# Mutations in a nanobody designed against TsaE

The binder covers a surface of helices, loops and nearby strands, with both nonpolar and charged residues, on the tRNA threonylcarbamoyladenosine biosynthesis protein TsaE from Burkholderiaceae. All structures and effects described here come from computer predictions of the interface, not from measurements.

Target sequence: MPAAPVASVEPLTPLSERVFELPDEAASLAFGERFANALRATRAGLHVHLLGDLGAGKTTLVRATLHALGHTGRVRSPTYTLVEPYRIVPREDDVNELEAPRVYDIYHFDLYRFADPAEWIEAGFREYFDGHALCLVEWPQKAGALIGAPDLSLSLDLAGEGRVLTARAYSARGKDCLDRC

Starting nanobody: QVQLVESGGGSVQAGGSLRLSCAASGSLGSFDYLAWFRQAPGKGREGVAVISKKKYYADAVKGRFTISQDNAKNTLYLQMNSLKPEDTAMYYCAAFNWDPDYTDYDDFYNFFYWGQGTQVTVSS

The predicted pose of the binder on its target:
């Protein structure tokens, strides 16, 4: 029998990175619109991590993105329920672009209240990451590596009165989406 | 650097049992979290069970699988009972620590060690 194999960790190494300056809330809303357009063009599910401290604008970005995708109701972070589902029917002008309308399933997670990363295993959320849904995860570090690698991370940092958004792609899907922003 | 080696996989009929073992070259007690993952053909790797201060199980295996640790033998176990064809997968043990206060997000995955896996095949 061969010698025991060496255990290793696959590093979380980005394929690409882009930096966006968001000097005010209007710029953040405009980024949400660009991100929504990139998501439509990607036509596949995406696992997205949202990084930043409390008040960095993560939920504002989710709201802007969901509204730009066609959601008209409230968007709040699901701190107690851990996940909030959305189903979005594409607009009629999307149909006129030679493709059948697609219903988008979107899941917004907030893991802030996790006490132990292993709660990820018991929560049963793995099924939401099915390759077809958009998964937007706030506080993914609360699950550690158990959540798995994202396709894309969006990190919001304060910069004076505005924000700097650092986007990193970790998969071909993530890179395709990021290139379109 | 830690080496993890799984054993105990094999073929079994539905309803049967298997016990997986994971031997480590370093002390398993140095890790806050020990885990079993599995990967079925064409699917991503998914968590099955985690042991830390308490035991955690994926919903699909609750009541059928038991994770345990024997510190004297420096070995992690997965007892799998009432096996189903859906349990067919490559099974991996993993060991990691986690502290968001001291580990940057990009580094979390650098402290997560994997074995090479052991195949479990459940026939109907």
């Amino acid at each position: 029998m061969p010698a025991a194999p060496v255990a290793s960790v696959e590093p979380l190494t980005p394929l690409s990175e882009r930096v966006f300056e968001l000097p005010d809330e209007a710029a953040s809303l405009a980024f949400g619109e660009r991100f929504a357009n990139a998501l439509r063009a990607t036509r596949a599910g995406l696992h997205v991590h949202l990084l930043g401290d409390l008040g960095a604008g993560k939920t504002t970005l989710v709201r802007a993105t969901l509204h730009a995708l066609g959601h008209t109701g409230r968007v709040r972070s699901p701190t107690y329920t851990l996940v909030e589902p959305y189903r979005i029917v594409p607009r009629e002008d999307d149909v006129n672009e030679l493709e059948a309308p697609r219903v988008y399933d979107i899941y917004h997670f907030d893991l802030y209240r996790f006490a132990d990363p292993a709660e990820w295993i018991e929560a049963g959320f793995r099924e939401y990451f099915d390759g077809h849904a958009l998964c937007l995860v706030e506080w993914p570090q609360k699950a550690g590596a158990l959540i798995g690698a994202p396709d894309l991370s969006l990190s919001l940092d304060l910069a004076g009165e505005g924000r700097v958004l650092t986007a990193r792609a970790y998969s071909a899907r993530g890179k395709d989406c990021l290139d379109r922003c | 650097q830690v080496q993890l080696v799984e054993s105990g996989g094999g073929s079994v009929q539905a309803g049967g049992s298997l016990r997986l073992s994971c031997a480590a070259s370093g002390s398993l007690g140095s890790f806050d979290y020990l885990a079993w993952f599995r990967q079925a053909p064409g699917k991503g790797r998914e968590g099955v069970a985690v042991i830390s201060k308490k035991k955690y199980y994926a919903d699909a295996v609750k009541g059928r699988f038991t994770i345990s640790q024997d510190n004297a033998k420096n070995t992690l176990y997965l007892q799998m009972n009432s096996l189903k064809p859906e349990d067919t997968a490559m099974y991996y043990c993993a060991a990691f620590n986690w502290d968001p206060d001291y580990t940057d997000y990009d580094d979390f995955y650098n402290f997560f060690y994997w074995g090479q896996g052991t195949q479990v095949t459940v026939s109907s």

Residues are numbered sequentially along each chain, not by an antibody scheme. All mutations are in the binder, and each trial is compared with the parent sequence, the best design up to that point.

1. What happens to binding when Y56->L + Y105->F is introduced? Predicted binding falls sharply, so the parent sequence stays. Y56 in CDR2 hydrogen-bonds to target D116, while Y105 in CDR3 hydrogen-bonds to target H49 and rests against L51. The variant cannot be placed reliably on the target, and neither mutation can be blamed alone.

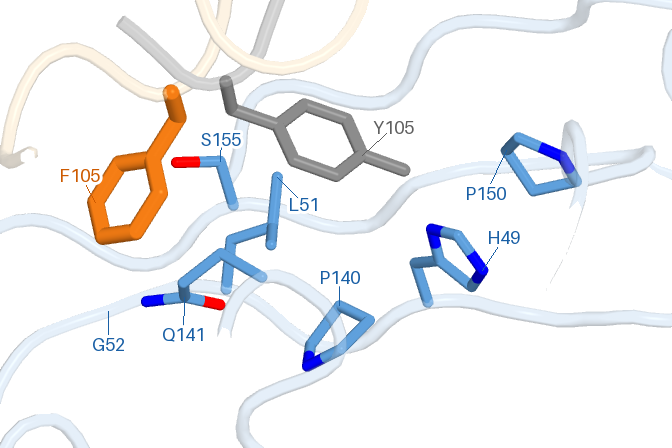
Y105->F is shown near target H49, L51 and P140, with the old side chain gray, the new one orange and target residues blue. Each close-up shows one of several predicted models, with close polar atoms joined by dashes; the text follows the consensus of the predictions, so the two can differ.

2. After the F96->Y mutation, does binding go down? Yes, it is predicted to drop steeply, and F96 is kept. This CDR3 ring lies against target L146, a nonpolar helix residue. An added hydroxyl may be costly to bury there, though the variant yields no dependable structure to confirm this.

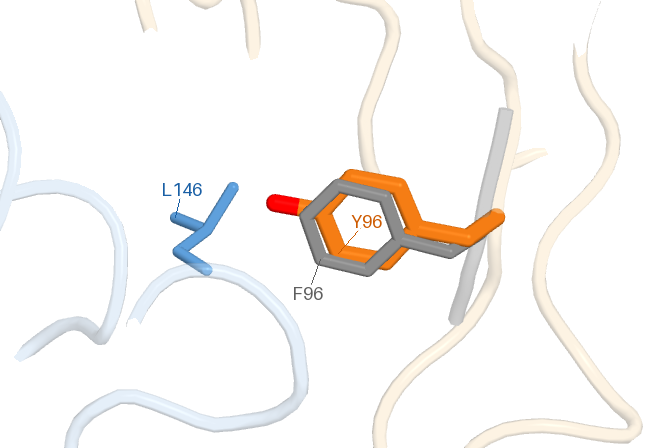
F96->Y is shown beside target L146.

3. Might the F108->I + Y109->F variant bind more poorly? No, it is expected to bind better, and it becomes the parent sequence. In CDR3, I108 keeps the contacts with target Q141 and G144. F109 gives up a hydrogen bond to the target's G148 backbone and trades contact with A145 for A149, while binder Y105 gains target P140. The hydroxyl at 109 appears dispensable, but either mutation could supply the gain.

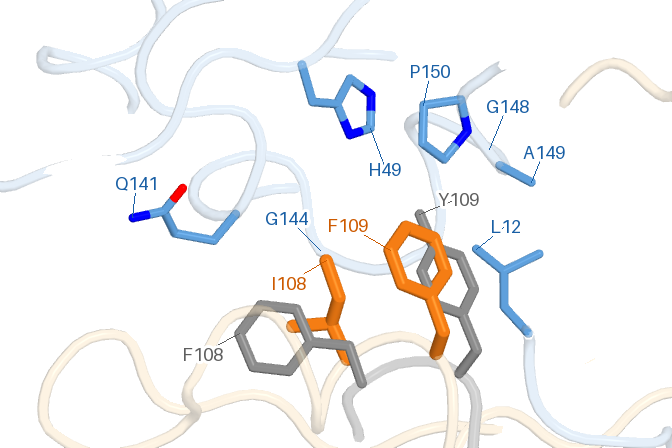
F108->I and Y109->F are shown with target L12, Q141, G144, G148 and A149.

4. How does binding respond to D106->E? Predicted binding stays put, and the parent sequence is unchanged. D106 in CDR3 pairs with target R168 in the starting design but has no stable contact in the current parent. Glutamate, one carbon longer, restores that salt bridge without a clear net benefit.

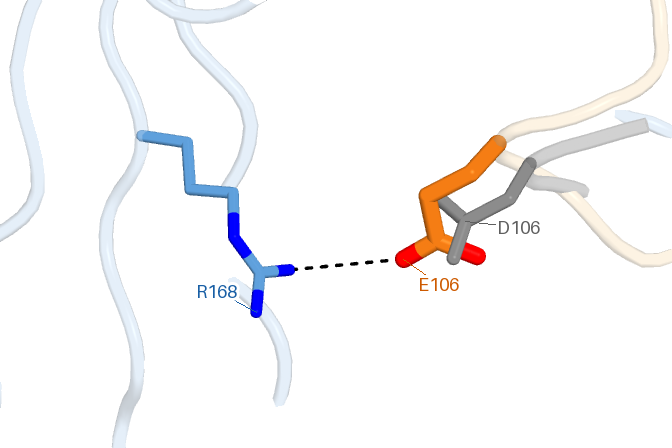
D106->E is shown beside target R168.

5. Does binding go down after D106->E + F111->N? No, computed binding goes up instead, and both mutations are carried forward. E106 forms the salt bridge with target R168 and also hydrogen-bonds to target Y170. Since E106 alone changes little, N111 seems to matter, by itself or in combination. Its role may be indirect, as neither residue at this CDR3 position holds a contact with the target.

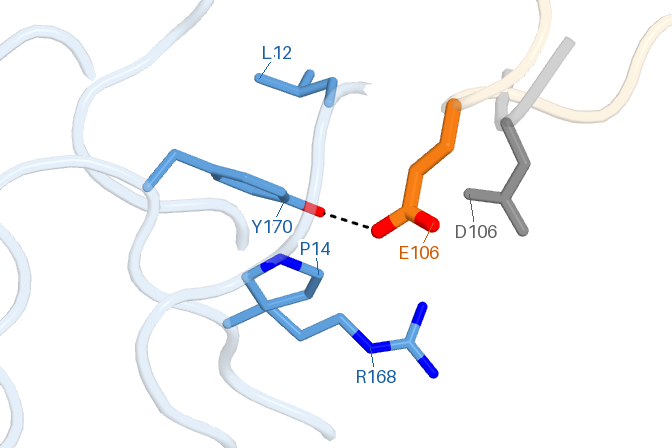
D106->E is shown with target L12, P14, R168 and Y170.

6. Would K54->R be expected to weaken binding? No, predicted binding is similar, and the mutation is not kept. K54 in CDR2 has no lasting partner, whereas arginine forms a salt bridge with E122 on a target helix. An exposed charge pair may barely repay the cost of displacing water.

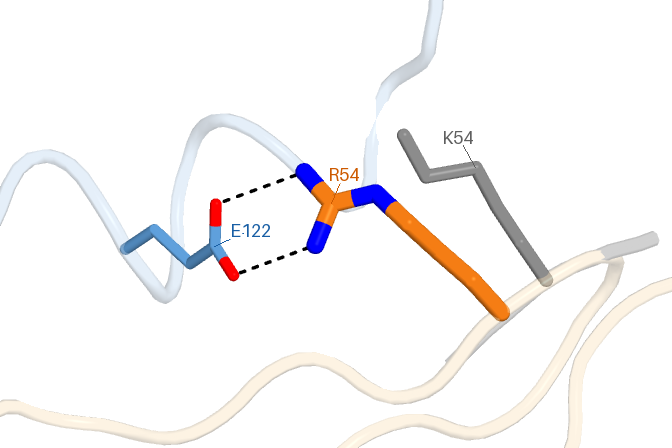
K54->R is shown beside target E122.

7. What does introducing D32->E + K54->R + F112->V do to binding? Modelled binding increases, and all three enter the parent sequence. Position 32 in CDR1 has no stable target contact before or after, and R54 again pairs with target E122. In CDR3, F112 lies against target A145 and L146, while the smaller valine only grazes A145. Binder F109 gains target I147 and binder N110 gains target L12, so the loop may settle better, but no single mutation can take the credit.

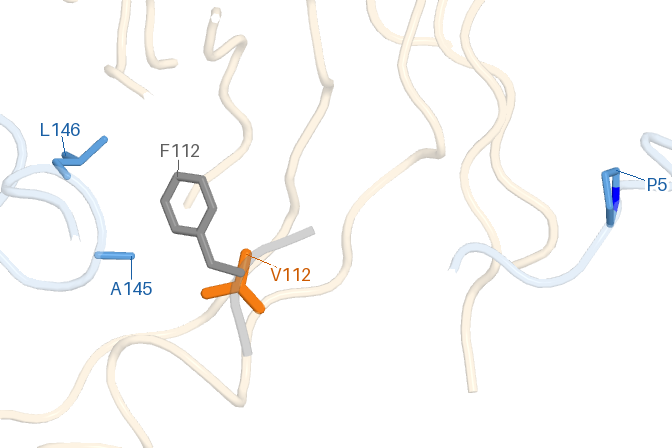
F112->V is shown with target P5, A145 and L146.

8. After V112->N, does binding fall? Yes, it is predicted to fall, so V112 stays. Valine's light contact with target A145 gives way to equally faint contacts with S8, V9 and A145, and binder N110 loses target L12. A polar amide may suit this largely nonpolar spot less well.

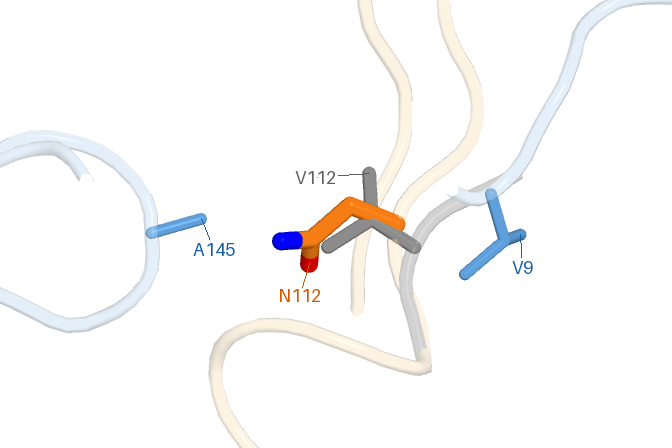
V112->N is shown with target V9 and A145.

9. Might Y57->R + I108->W bind the target less well? No, binding is expected to be similar, and the parent sequence stands. In CDR2, R57 loses the tyrosine's slight contact with target I121 and E122, while W108 adds target A145 to Q141 and G144. The binder shifts, gaining backbone hydrogen bonds from its framework to target L146 and A149 but losing the salt bridge to E122. These changes may cancel out.

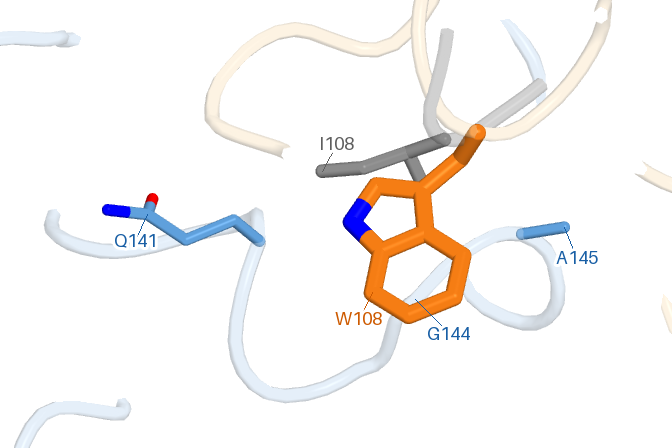
I108->W is shown with target Q141, G144 and A145.

10. What happens to binding with F96->S + I108->F? Predicted binding decreases greatly, and both mutations are dropped. The small, polar serine loses the contact with target L146, whereas F108 meets target Q141 and G144 as isoleucine does. Lost packing at 96 is the likelier cause, in keeping with trial 2, although this pair does not isolate it.

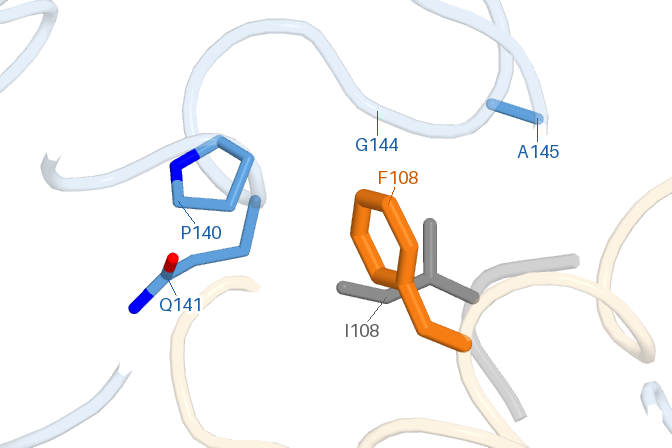
I108->F is shown with target P140, Q141, G144 and A145.

11. Does binding decline after Y33->K + Y56->P? Yes, computed binding declines severely, and neither is kept. Y33 in CDR1 hydrogen-bonds to target D116 and leans on P117; lysine makes a salt bridge to D116 and still touches P117. P56 retains the tyrosine's contacts with target A118, I121 and E122. These contacts do not explain the loss. Proline may strain CDR2, and binder D59 now sits near target E127, where like charges could repel.

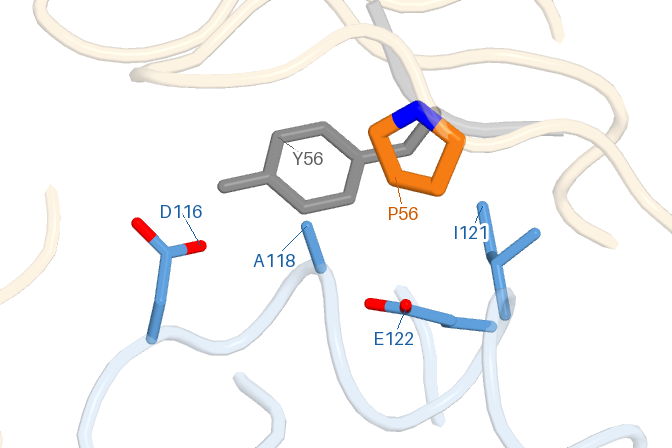
Y56->P is shown with target D116, A118, I121 and E122.

12. Should poorer binding be expected from Y56->F? No, modelled binding is about the same, and Y56 remains. Phenylalanine keeps target A118 and E122 while losing I121. The tyrosine makes no hydrogen bond to the target in this parent sequence, which may be why the ring alone suffices.

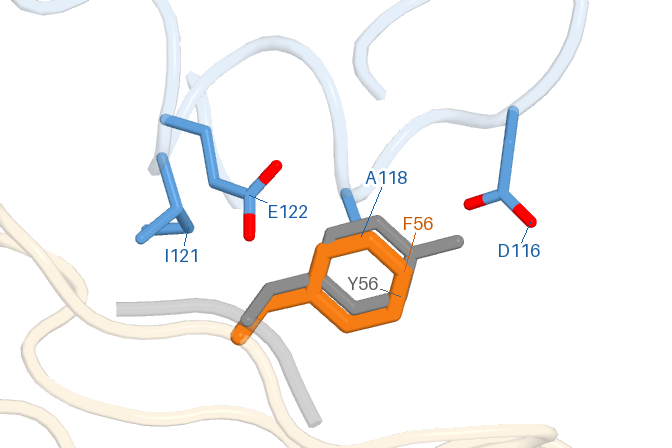
Y56->F is shown with target D116, A118, I121 and E122.

13. How does Y33->E + F96->L + F109->I affect binding? It is predicted to decrease sharply, leaving the parent sequence in place. E33 brings a negative charge close to target D116, and L96 loses target L146. F109 spans target L12, A145 and I147 through A149, but isoleucine reaches only L12. The binder also shifts, and its W98 loses contacts with target Q141 and K142. Both repulsion and lost packing could contribute.

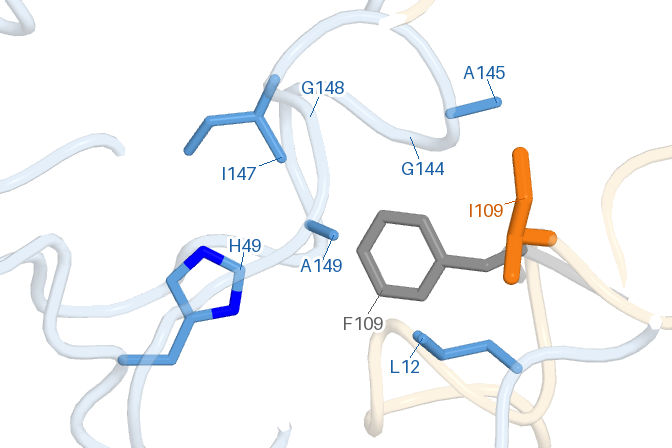
F109->I is shown with target L12, A145, I147, G148 and A149.

14. After Y33->L, does binding go down? No, predicted binding rises, giving a new parent sequence. Leucine keeps the nonpolar contact with target P117 but cannot hydrogen-bond to D116 through its side chain. Binder S52 and Y56 now bond to that aspartate, so the smaller residue may let CDR2 engage it better. Those bonds also appear in trials 10 and 13, so they do not ensure a gain.

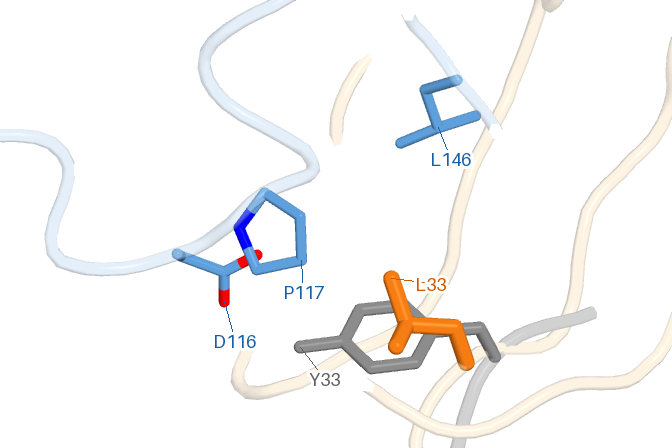
Y33->L is shown with target D116, P117 and L146.

15. Might the R54->Y + Y102->V variant bind more poorly? Yes, poorer binding is expected, and the pair is discarded. Y54 loses the salt bridge to target E122, and V102 in CDR3 loses the tyrosine's contact with target Q141. Binder W98 also gives up a hydrogen bond to the target's K142 backbone. The effects of the two mutations cannot be separated.

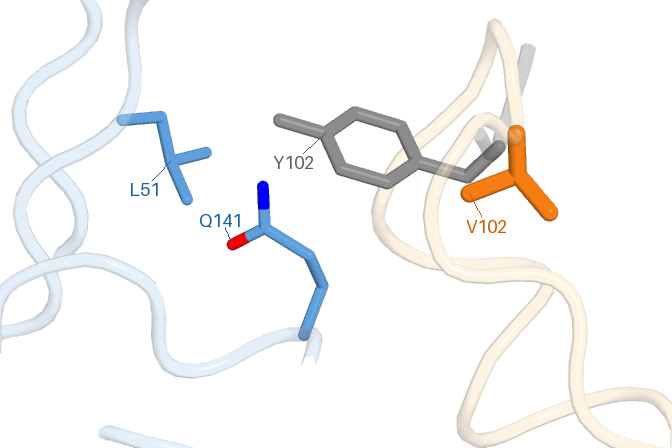
Y102->V is shown with target L51 and Q141.

The best design comes from trial 14 and carries D32->E + Y33->L + K54->R + D106->E + F108->I + Y109->F + F111->N + F112->V. Its interface is modelled with confidence, and it is predicted to bind far better than the starting nanobody.

Final sequence: QVQLVESGGGSVQAGGSLRLSCAASGSLGSFELLAWFRQAPGKGREGVAVISKRKYYADAVKGRFTISQDNAKNTLYLQMNSLKPEDTAMYYCAAFNWDPDYTDYEDIFNNVYWGQGTQVTVSS

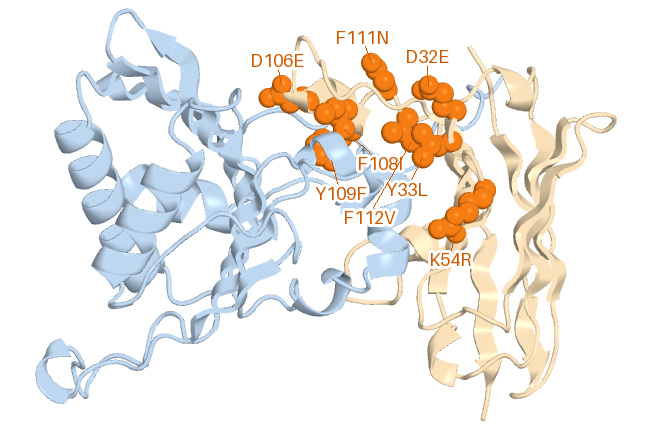
The final complex is shown with the target pale blue, the binder pale orange and side chains that differ from the start as orange spheres.

Against this target, the predictions favor nonpolar and aromatic packing from CDR3. Binder F96 covers target L146, and binder F109 lies between target L12 and the stretch from A145 to P150. Binder W98, never varied, sits against target P117 and K142, and binder Y105 against target H49 and L51. Position 108 appears to accept several large hydrophobic residues, while valine is preferred to asparagine at 112.

Along the target's acidic stretch, the predictions favor leucine at binder position 33 beside target P117 and an aromatic ring at 56, with binder S52 and Y56 hydrogen-bonding to target D116. Binder R54 and E106 complement target E122 and R168, although each improves predicted binding only alongside other mutations.

The clearest thing to avoid is replacing binder F96, since every variant that does so is predicted to bind far worse. A charge at 33, leucine or proline at 56, phenylalanine at 105, isoleucine at 109 and the loss of R54 and Y102 also call for caution, though each is seen only in combinations.